The binder, a nanobody, covers a helical surface of the tetrapod protein FAM136A, where polar and acidic side chains border a strip of hydrophobic ones. All structures here are computed, and each effect comes from comparing predicted interfaces, so nothing has been measured.

Target sequence: MAEEQQNRLQNAIDTMVKSLERDNIRKMQGKMFRCSAQCCEDNGASMQQVHHCIERCHTPLAQAQSLVTNELERFQNRLARCTMHCNDKAKDSFDSGSKEAQVKAQLEGCVIKCAEEHMNLIPSMTKKLKDALAQADK

Starting nanobody: QVQLQESGGGLVQAGGSLRLSCAGSGRGFSYQPVAWFRQAPGKEREFVSSIKWLGVGPVYRDSVKGRFTIARDNAANAVYLQMNSLKPEDTAVYYCAAYNQLFNLYYWGQGTQVTVSS

In silico complex, binder last:
């Protein structure tokens, strides 16, 4: 039950990340390589100047990496808070005398609901990330 | 769930080179951070290098900077550690680990032995 919901979440996020790479990040990576190649064409530049030039060319892709990673971390933190609340409620029920089987079923149902609610956030998260990546590409 | 398989370890003389591979299988591997750790006999496991999913800005332990290079090939579902100018103190079992950010879970490989003779 909970494992099936985790697999569904992982699969949905895999699909989102593949879409972001195909539609946005691949273009940014191509720009980075072309930018870096231009840095190497200045015969008057010092070795340090060439290295700094190339470093600057990596900024948009580094921003893309951070945008996706930060959003995934934020998503995980929200999910973790939801499941922590489930655990707190289960502990309260156990402490007030509910039977172990009932508490376990209550906990599992609560965690499944957390996963389902977070599945519903993925379309808007995808749109948010695509918009942010488009701006970083400018 | 992610499974990891290290390969490429072996015996090499000081100053030599080895390339370790970490083959990943399972959903999520292509965007999970991957790190190499190592553990010498009688010592604690220590961080060596890490790489995020787009390969920009890899991180290295100070003692391996300039000698080791981490690289990621998402088409092959693999992460590589190129180890140059090897020293006897690099002798250890090398482990790769993947971090699933969605669930705050770490997955470890079985390890590969690297032995550097003086």
């Amino acid at each position: 039950m909970a494992e099936e919901q985790q697999n569904r979440l992982q699969n949905a996020i895999d699909t989102m990340v593949k879409s972001l790479e195909r539609d946005n990040i691949r273009k940014m990576q191509g720009k980075m390589f072309r930018c870096s190649a231009q840095c190497c064409e200045d015969n008057g530049a010092s070795m340090q100047q060439v290295h700094h030039c190339i470093e600057r060319c990596h900024t948009p892709l580094a921003q893309a990496q951070s945008l996706v990673t930060n959003e995934l971390e934020r998503f995980q933190n929200r999910l973790a808070r939801c499941t922590m609340h489930c655990n707190d409620k289960a502990k309260d029920s156990f402490d007030s005398g509910s039977k172990e089987a009932q508490v376990k079923a209550q906990l599992e149902g609560c965690v499944i609901k957390c996963a389902e609610e977070h599945m519903n956030l993925i379309p808007s998260m995808t749109k948010k990330l695509k918009d942010a990546l488009a701006q970083a590409d400018k | 769930q992610v499974q990891l398989q290290e390969s490429g370890g072996g015996l090499v003389q000081a100053g030599g080179s080895l390339r370790l591979s970490c083959a990943g299988s399972g959903r999520g591997f292509s965007y999970q951070p991957v790190a190499w750790f190592r553990q010498a006999p009688g010592k604690e496991r220590e961080f060596v290098s890490s790489i995020k999913w787009l390969g920009v800005g890899p991180v290295y332990r100070d003692s391996v900077k300039g000698r080791f290079t981490i690289a990621r090939d998402n088409a092959a579902n693999a992460v590589y550690l190129q180890m140059n100018s090897l020293k006897p103190e690099d002798t250890a079992v090398y482990y790769c680990a993947a971090y699933n950010q969605l669930f705050n879970l770490y997955y470890w490989g079985q390890g590969t032995q690297v032995t550097v003779s003086s």

Residues are numbered sequentially along each chain, without an antibody numbering scheme. At the start, CDR1 lies near the target's Asp14, CDR2 near its Gln65, and CDR3 around its Gln10. Each trial changes the nanobody and is compared with the template, the best design so far.

What does N100D do in CDR3? It is predicted to improve binding greatly, and it enters the template. The binder's Asn100 forms a hydrogen bond with the target's Gln10, whereas the similarly shaped but charged Asp100 only grazes it. Elsewhere, the binder's Trp53 settles against the target's Gln65 and bonds to its backbone, while binder Tyr31 loses a hydrogen bond to target Asp14 and binder Phe103 leaves target Leu79. These contacts do not explain so large a gain.

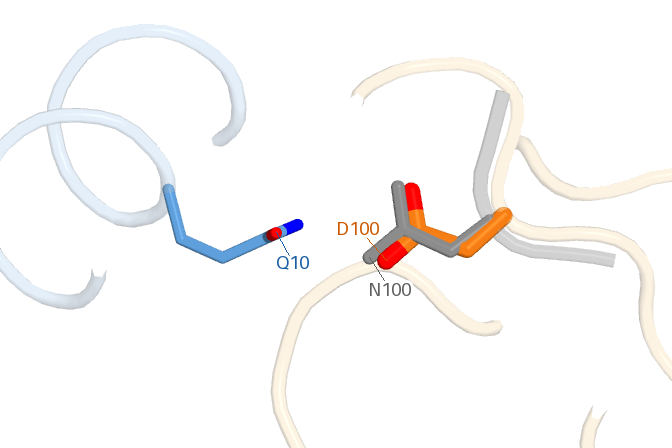
N100D is shown beside the target's Gln10, with the old side chain gray, the new one orange and target residues blue. Only one of the repeated predictions is pictured each time, with dashes for its possible hydrogen bonds; a bond that most other predictions lack is treated as absent in the text.

How do Y31E in CDR1 and W53Y in CDR2 fare together? The calculation strongly disfavors them, and the template stays. The binder's Tyr31 bonds to the target's Gln10 and lies against its Ile13, Asp14, Val17 and Leu72, while the binder's Trp53 covers target Val17, Ile25, Gln65 and Val68. The variant cannot be placed reliably, so its contacts are unknown. Losing aromatic surface and bringing an acid near Asp14 could both hurt, but their shares cannot be separated.

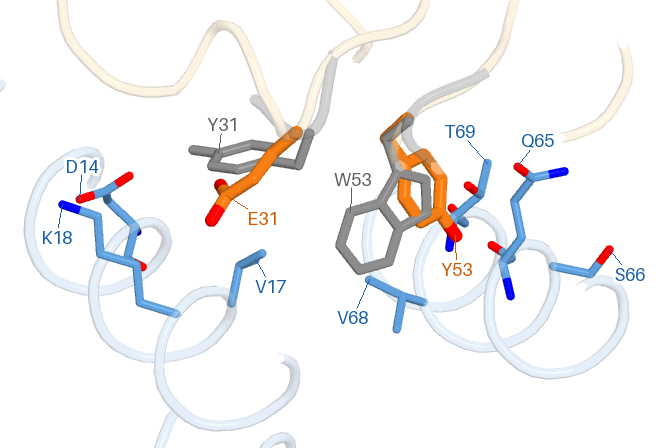
Y31E and W53Y are laid onto the earlier pose, near the target's Asp14, Val17, Gln65 and Val68.

What happens with D100T? The result is a large predicted loss, so Asp100 remains. The aspartate makes only a glancing contact with the target's Gln10, yet with threonine the model finds no dependable binding position. Perhaps the charge or unbranched shape of aspartate helps arrange CDR3, though the contacts cannot show this.

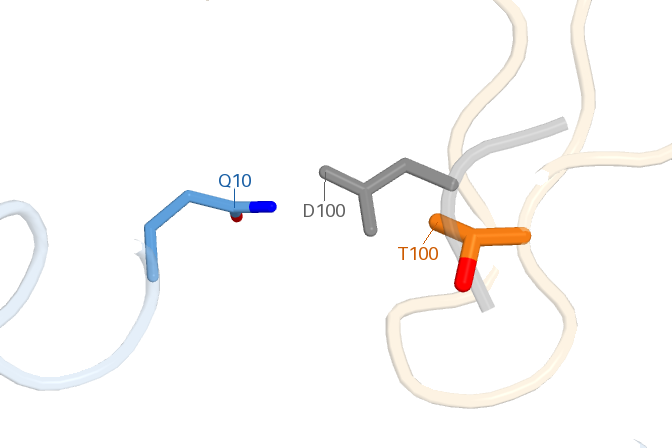
D100T is laid onto the earlier pose, next to the target's Gln10.

What comes of combining L102G and L105K in CDR3? The pair is predicted to stabilize the complex, and both changes are carried forward. The binder's Leu102 rests against the target's Leu9, Gln10, Ile13 and Phe75, whereas Gly102 uses its backbone to hydrogen-bond with target Gln76 and Thr83. The binder's Lys105 bonds to target Gln6, where Leu105 had no lasting contact.

The whole nanobody shifts. Its Lys52 trades the target's Gln65 for a salt bridge with Glu73, its Ser30 bonds to target Asp14, and its Val56 meets target Gln65. Its Tyr31 gives up the bond to target Gln10, and its Trp53 leaves target Ile25. Glycine may let the loop approach more closely, but this trial alone cannot credit either change.

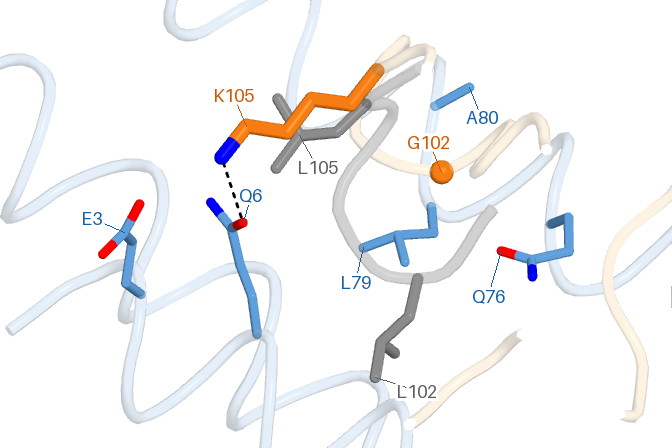
L102G and L105K are shown with the old binder laid onto the new pose, near the target's Gln6, Gln76, Leu79 and Ala80.

How does R27Q in CDR1 affect the complex? The predicted effect is about neutral, and the template keeps arginine. The binder's Arg27 lies against the target's Asn7 and Asn11, and Gln27 against its Gln10 and Asn11. One long polar side chain seems to stand in for another, suggesting that the charge contributes little at this stage.

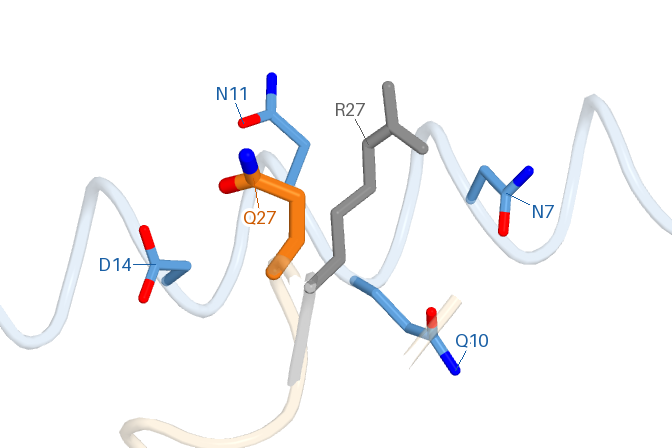
R27Q is shown among the target's Asn7, Gln10, Asn11 and Asp14.

What does Q32M do in the same loop? The predicted effect is positive, and Met32 joins the template. The binder's Gln32 only brushes the target's Gln10, while methionine fits against it. A flexible nonpolar side chain may cover the carbon portion of Gln10 without needing a hydrogen-bond partner of its own.

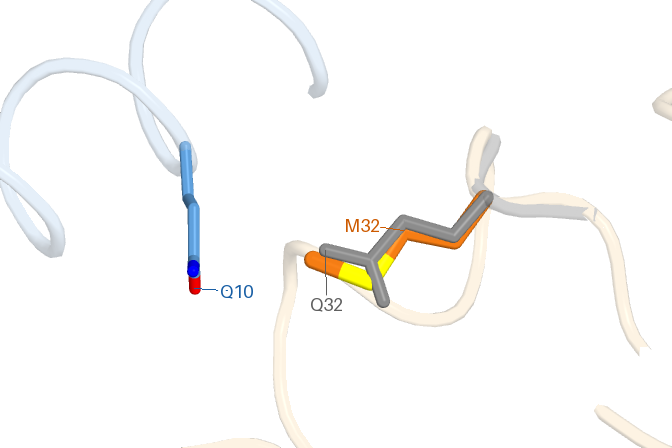
Q32M is shown beside the target's Gln10.

What happens when G102L restores leucine to CDR3? It is predicted to impair binding severely, so glycine stays. The backbone bonds to the target's Gln76 and Thr83 give way to leucine contacts with its Leu9, Gln10, Ile13 and Phe75. The pose shifts, and the binder's Lys52 and Trp53 recover earlier contacts around target Gln65. Meanwhile binder Arg27 leaves target Asp14, and binder Tyr31 and Met32 leave target Gln10. This single change supports a role for Gly102 itself: even a plausible hydrophobic contact can apparently cost a better overall fit.

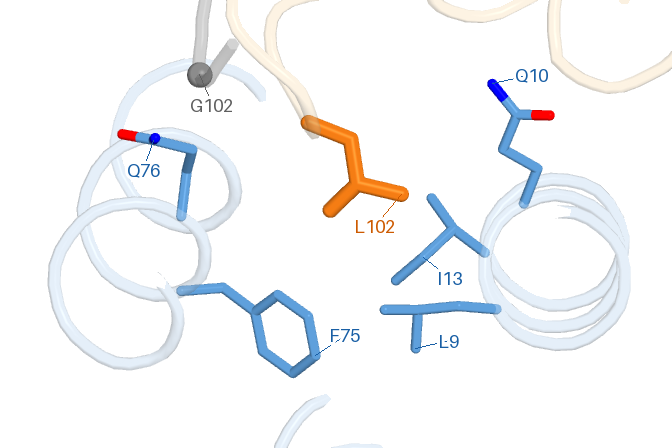
G102L is shown with the old binder laid onto the new pose, near the target's Leu9, Gln10, Ile13, Phe75 and Gln76.

How does G102L fare alongside V56I in CDR2? This is a predicted loss, and neither change is kept. The binder's Leu102 again exchanges the backbone bonds for contacts with target Ile13 and Phe75. The binder's Val56 sits against target Gln65 and Thr69, while Ile56 reaches Leu61, Ala62 and Gln65, bonding to the last through its own backbone. CDR1 loses contacts with target Gln10, Asp14 and Val17. The loss is milder than with leucine alone, perhaps because isoleucine suits the arrangement that leucine brings.

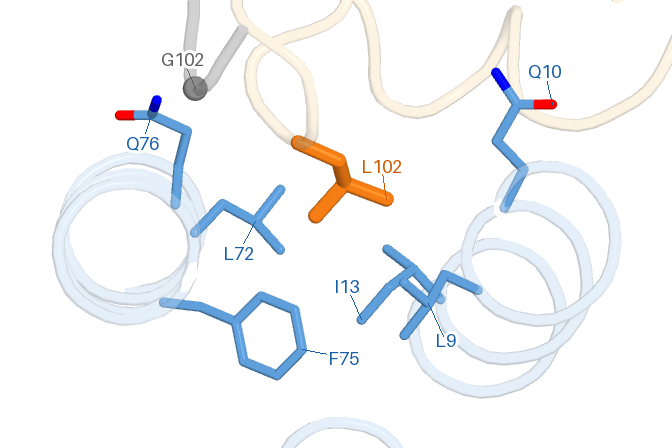
G102L is shown with the old binder laid onto the new pose, near the target's Ile13, Leu72, Phe75 and Gln76.

What do Y31S and V56L do together? They are predicted to destabilize the complex greatly and are dropped. The binder's Tyr31 spans the target's Gln10, Ile13, Asp14, Val17 and Leu72, but little Ser31 reaches only Val17. Leu56 keeps target Gln65 and loses Thr69, which the binder's Trp53 also leaves. Binder Arg27 slips off target Asp14, although binder Lys105 gains a bond to target Gln6. Removing the broad ring is a likely cost, but leucine may contribute too.

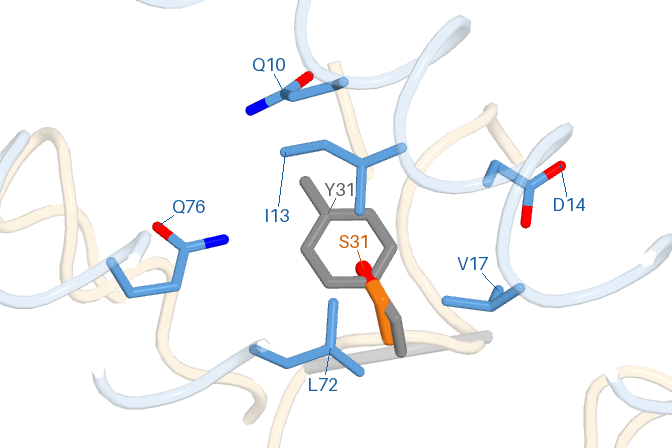
Y31S is shown against the target's Gln10, Ile13, Asp14, Val17 and Leu72.

What follows from K52G and V56G in CDR2? The predicted effect is strongly negative, leaving the template as it is. The binder's Lys52 pairs with the target's Glu73 and its Val56 meets target Gln65 and Thr69, while neither glycine holds a contact. New hydrogen bonds from binder Trp53 to target Thr69 and binder Tyr107 to target Gln6 come with lost contacts at target Asp14, Val17 and Ala115. The two glycines remove charge pairing and packing at once, and may also loosen the loop.

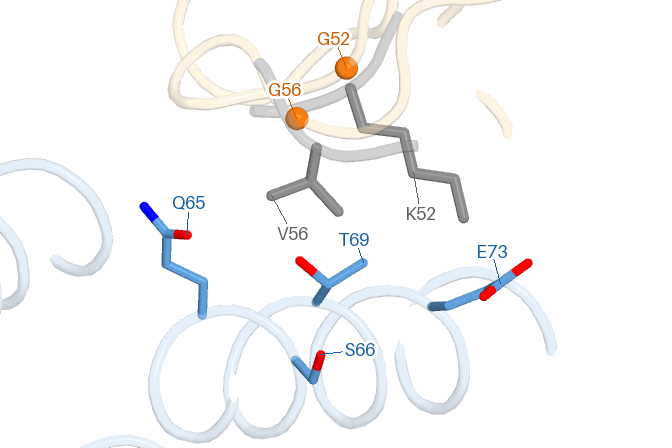
K52G and V56G are shown near the target's Gln65, Ser66, Thr69 and Glu73.

How do S30D and Y31F play out in CDR1? The calculation weighs heavily against the pair, and neither is adopted. The binder's Ser30 hydrogen-bonds to the target's Asp14, whereas Asp30 puts a second negative charge beside it. Binder Arg27 also leaves Asp14, while binder Gln1 gains a bond to target Asn7. Phe31 touches the same residues as tyrosine, so repulsion is the likelier explanation, though a cost from the missing hydroxyl cannot be excluded.

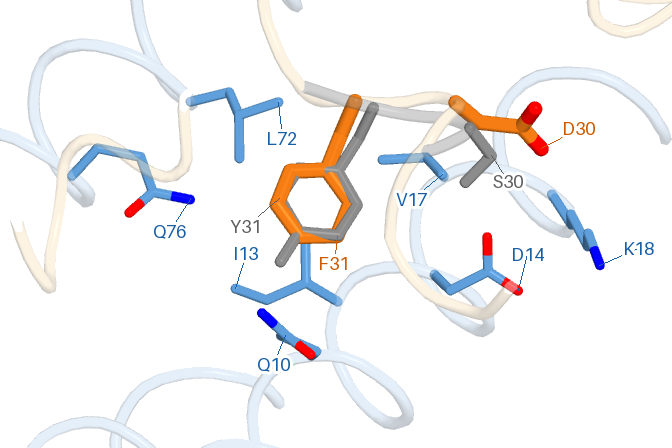
S30D and Y31F are shown near the target's Gln10, Ile13, Asp14, Val17 and Leu72.

What is the effect of R27N with V56T? Together they are predicted to impair binding, and the template stands. In this template the binder's Arg27 forms a salt bridge with the target's Asp14 and hydrogen-bonds to its Thr15 and the backbone of its Asn11. The shorter, neutral Asn27 merely rests against target Gln10 and Asn11. Thr56 keeps target Gln65 and bonds to Thr69, which binder Lys52 now touches and binder Trp53 leaves. Arginine may matter more than when glutamine was tried, but the second change prevents a firm conclusion.

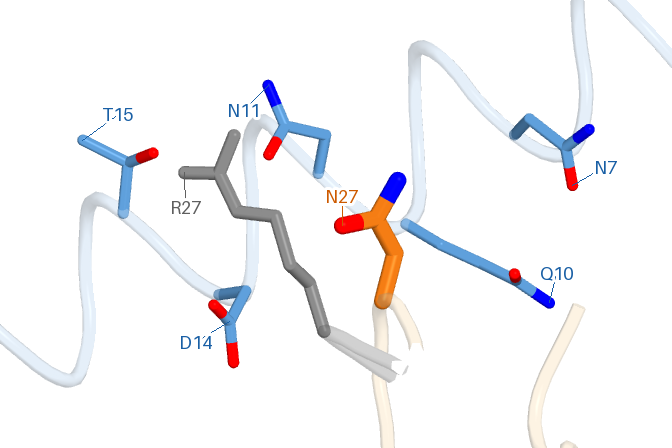
R27N is shown near the target's Gln10, Asn11, Asp14 and Thr15.

What about R27L together with L54F in CDR2? A large predicted loss follows, so both are set aside. The binder's Leu27 touches target Asn11 but cannot supply arginine's salt bridge or hydrogen bonds. Phe54 lies against the target's Ile25 and Gln65, which Leu54 only skims. Other contacts rearrange, with binder Tyr31, Met32 and Trp53 leaving target Val17, Gln10 and Thr69, respectively. Either the lost polar bonds or the added bulk could be responsible.

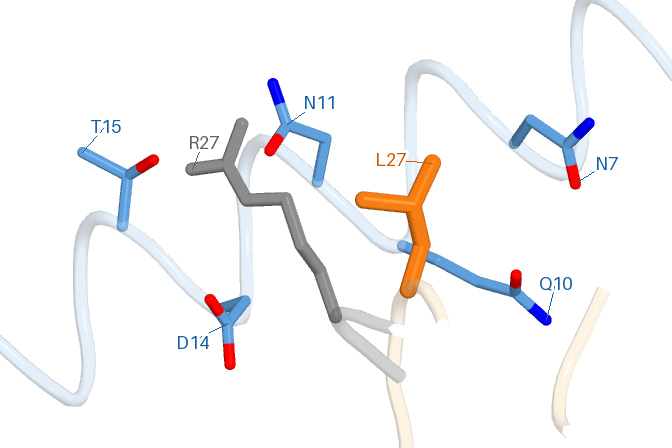
R27L is shown near the target's Asn11, Asp14 and Thr15.

What does K52T do on its own? It is strongly disfavored by the calculation, and lysine stays. The salt bridge from the binder's Lys52 to the target's Glu73 disappears, and the short, neutral threonine finds no stable partner. Binder Arg27, Tyr31 and Trp53 also lose contact with target Asp14, Val17 and Thr69, respectively. This suggests that the charge pair helps seat both CDR1 and CDR2.

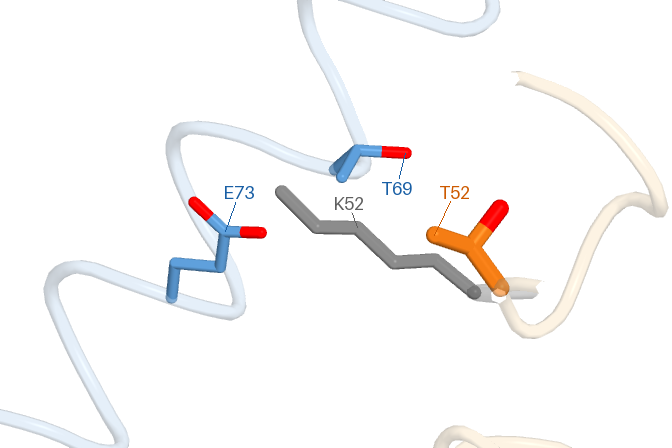
K52T is shown near the target's Thr69 and Glu73.

What does V56I do on its own? It is predicted to destabilize the complex, so valine remains. The binder's Val56 meets the target's Gln65 and Thr69, but Ile56 keeps only Gln65, and the binder's Trp53 loses Thr69 too. One extra carbon may be enough to disturb this snug fit.

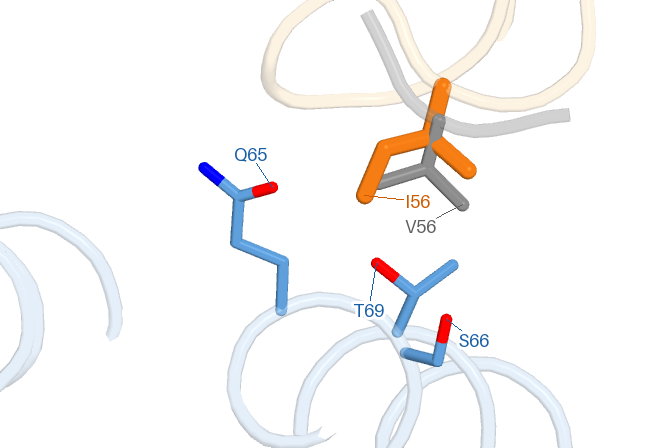
V56I is shown beside the target's Gln65, Ser66 and Thr69.

The best design overall carries Q32M, N100D, L102G and L105K. It shows a large predicted gain over the start, and its interface is modelled with confidence.

Final nanobody: QVQLQESGGGLVQAGGSLRLSCAGSGRGFSYMPVAWFRQAPGKEREFVSSIKWLGVGPVYRDSVKGRFTIARDNAANAVYLQMNSLKPEDTAVYYCAAYDQGFNKYYWGQGTQVTVSS

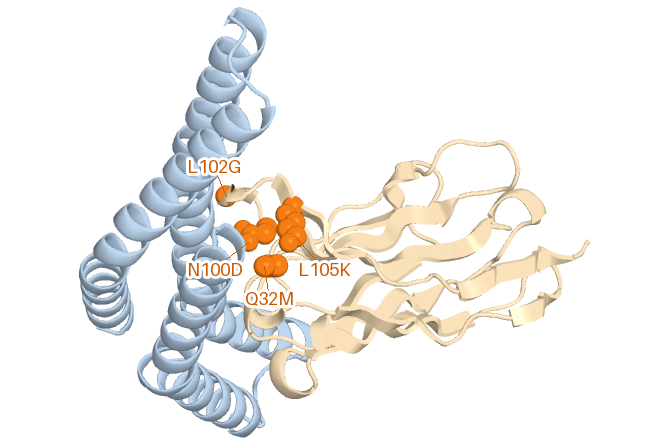
The final complex is shown with the target pale blue, the binder pale orange and the side chains that differ from the start as orange spheres.

What does this target want from a binder? The predictions favor broad nonpolar contact with well-placed polar partners around it. In CDR1, the ring of Tyr31 covers the target's Ile13, Val17 and Leu72, Met32 lies against target Gln10, and Arg27 and Ser30 engage target Asp14. In CDR2, they favor the long, positive Lys52 opposite target Glu73 and the compact Val56 at target Gln65 and Thr69, with Trp53 over target Val17, Val68 and Thr69.

In CDR3, they favor Asp100, which in the final model bonds to target Gln10, and Gly102, whose backbone reaches target Gln76 and Thr83. The binder's Phe103, never varied, sits among target Leu9, Leu79, Val111 and Ala115. Lys105 is retained without a separately demonstrated benefit.

Single changes argue against threonine at binder positions 52 and 100, isoleucine at 56 and leucine at 102. Paired changes suggest, less firmly, avoiding acids near the target's Asp14, smaller side chains in place of the binder's aromatic rings, and short or nonpolar replacements for its Arg27.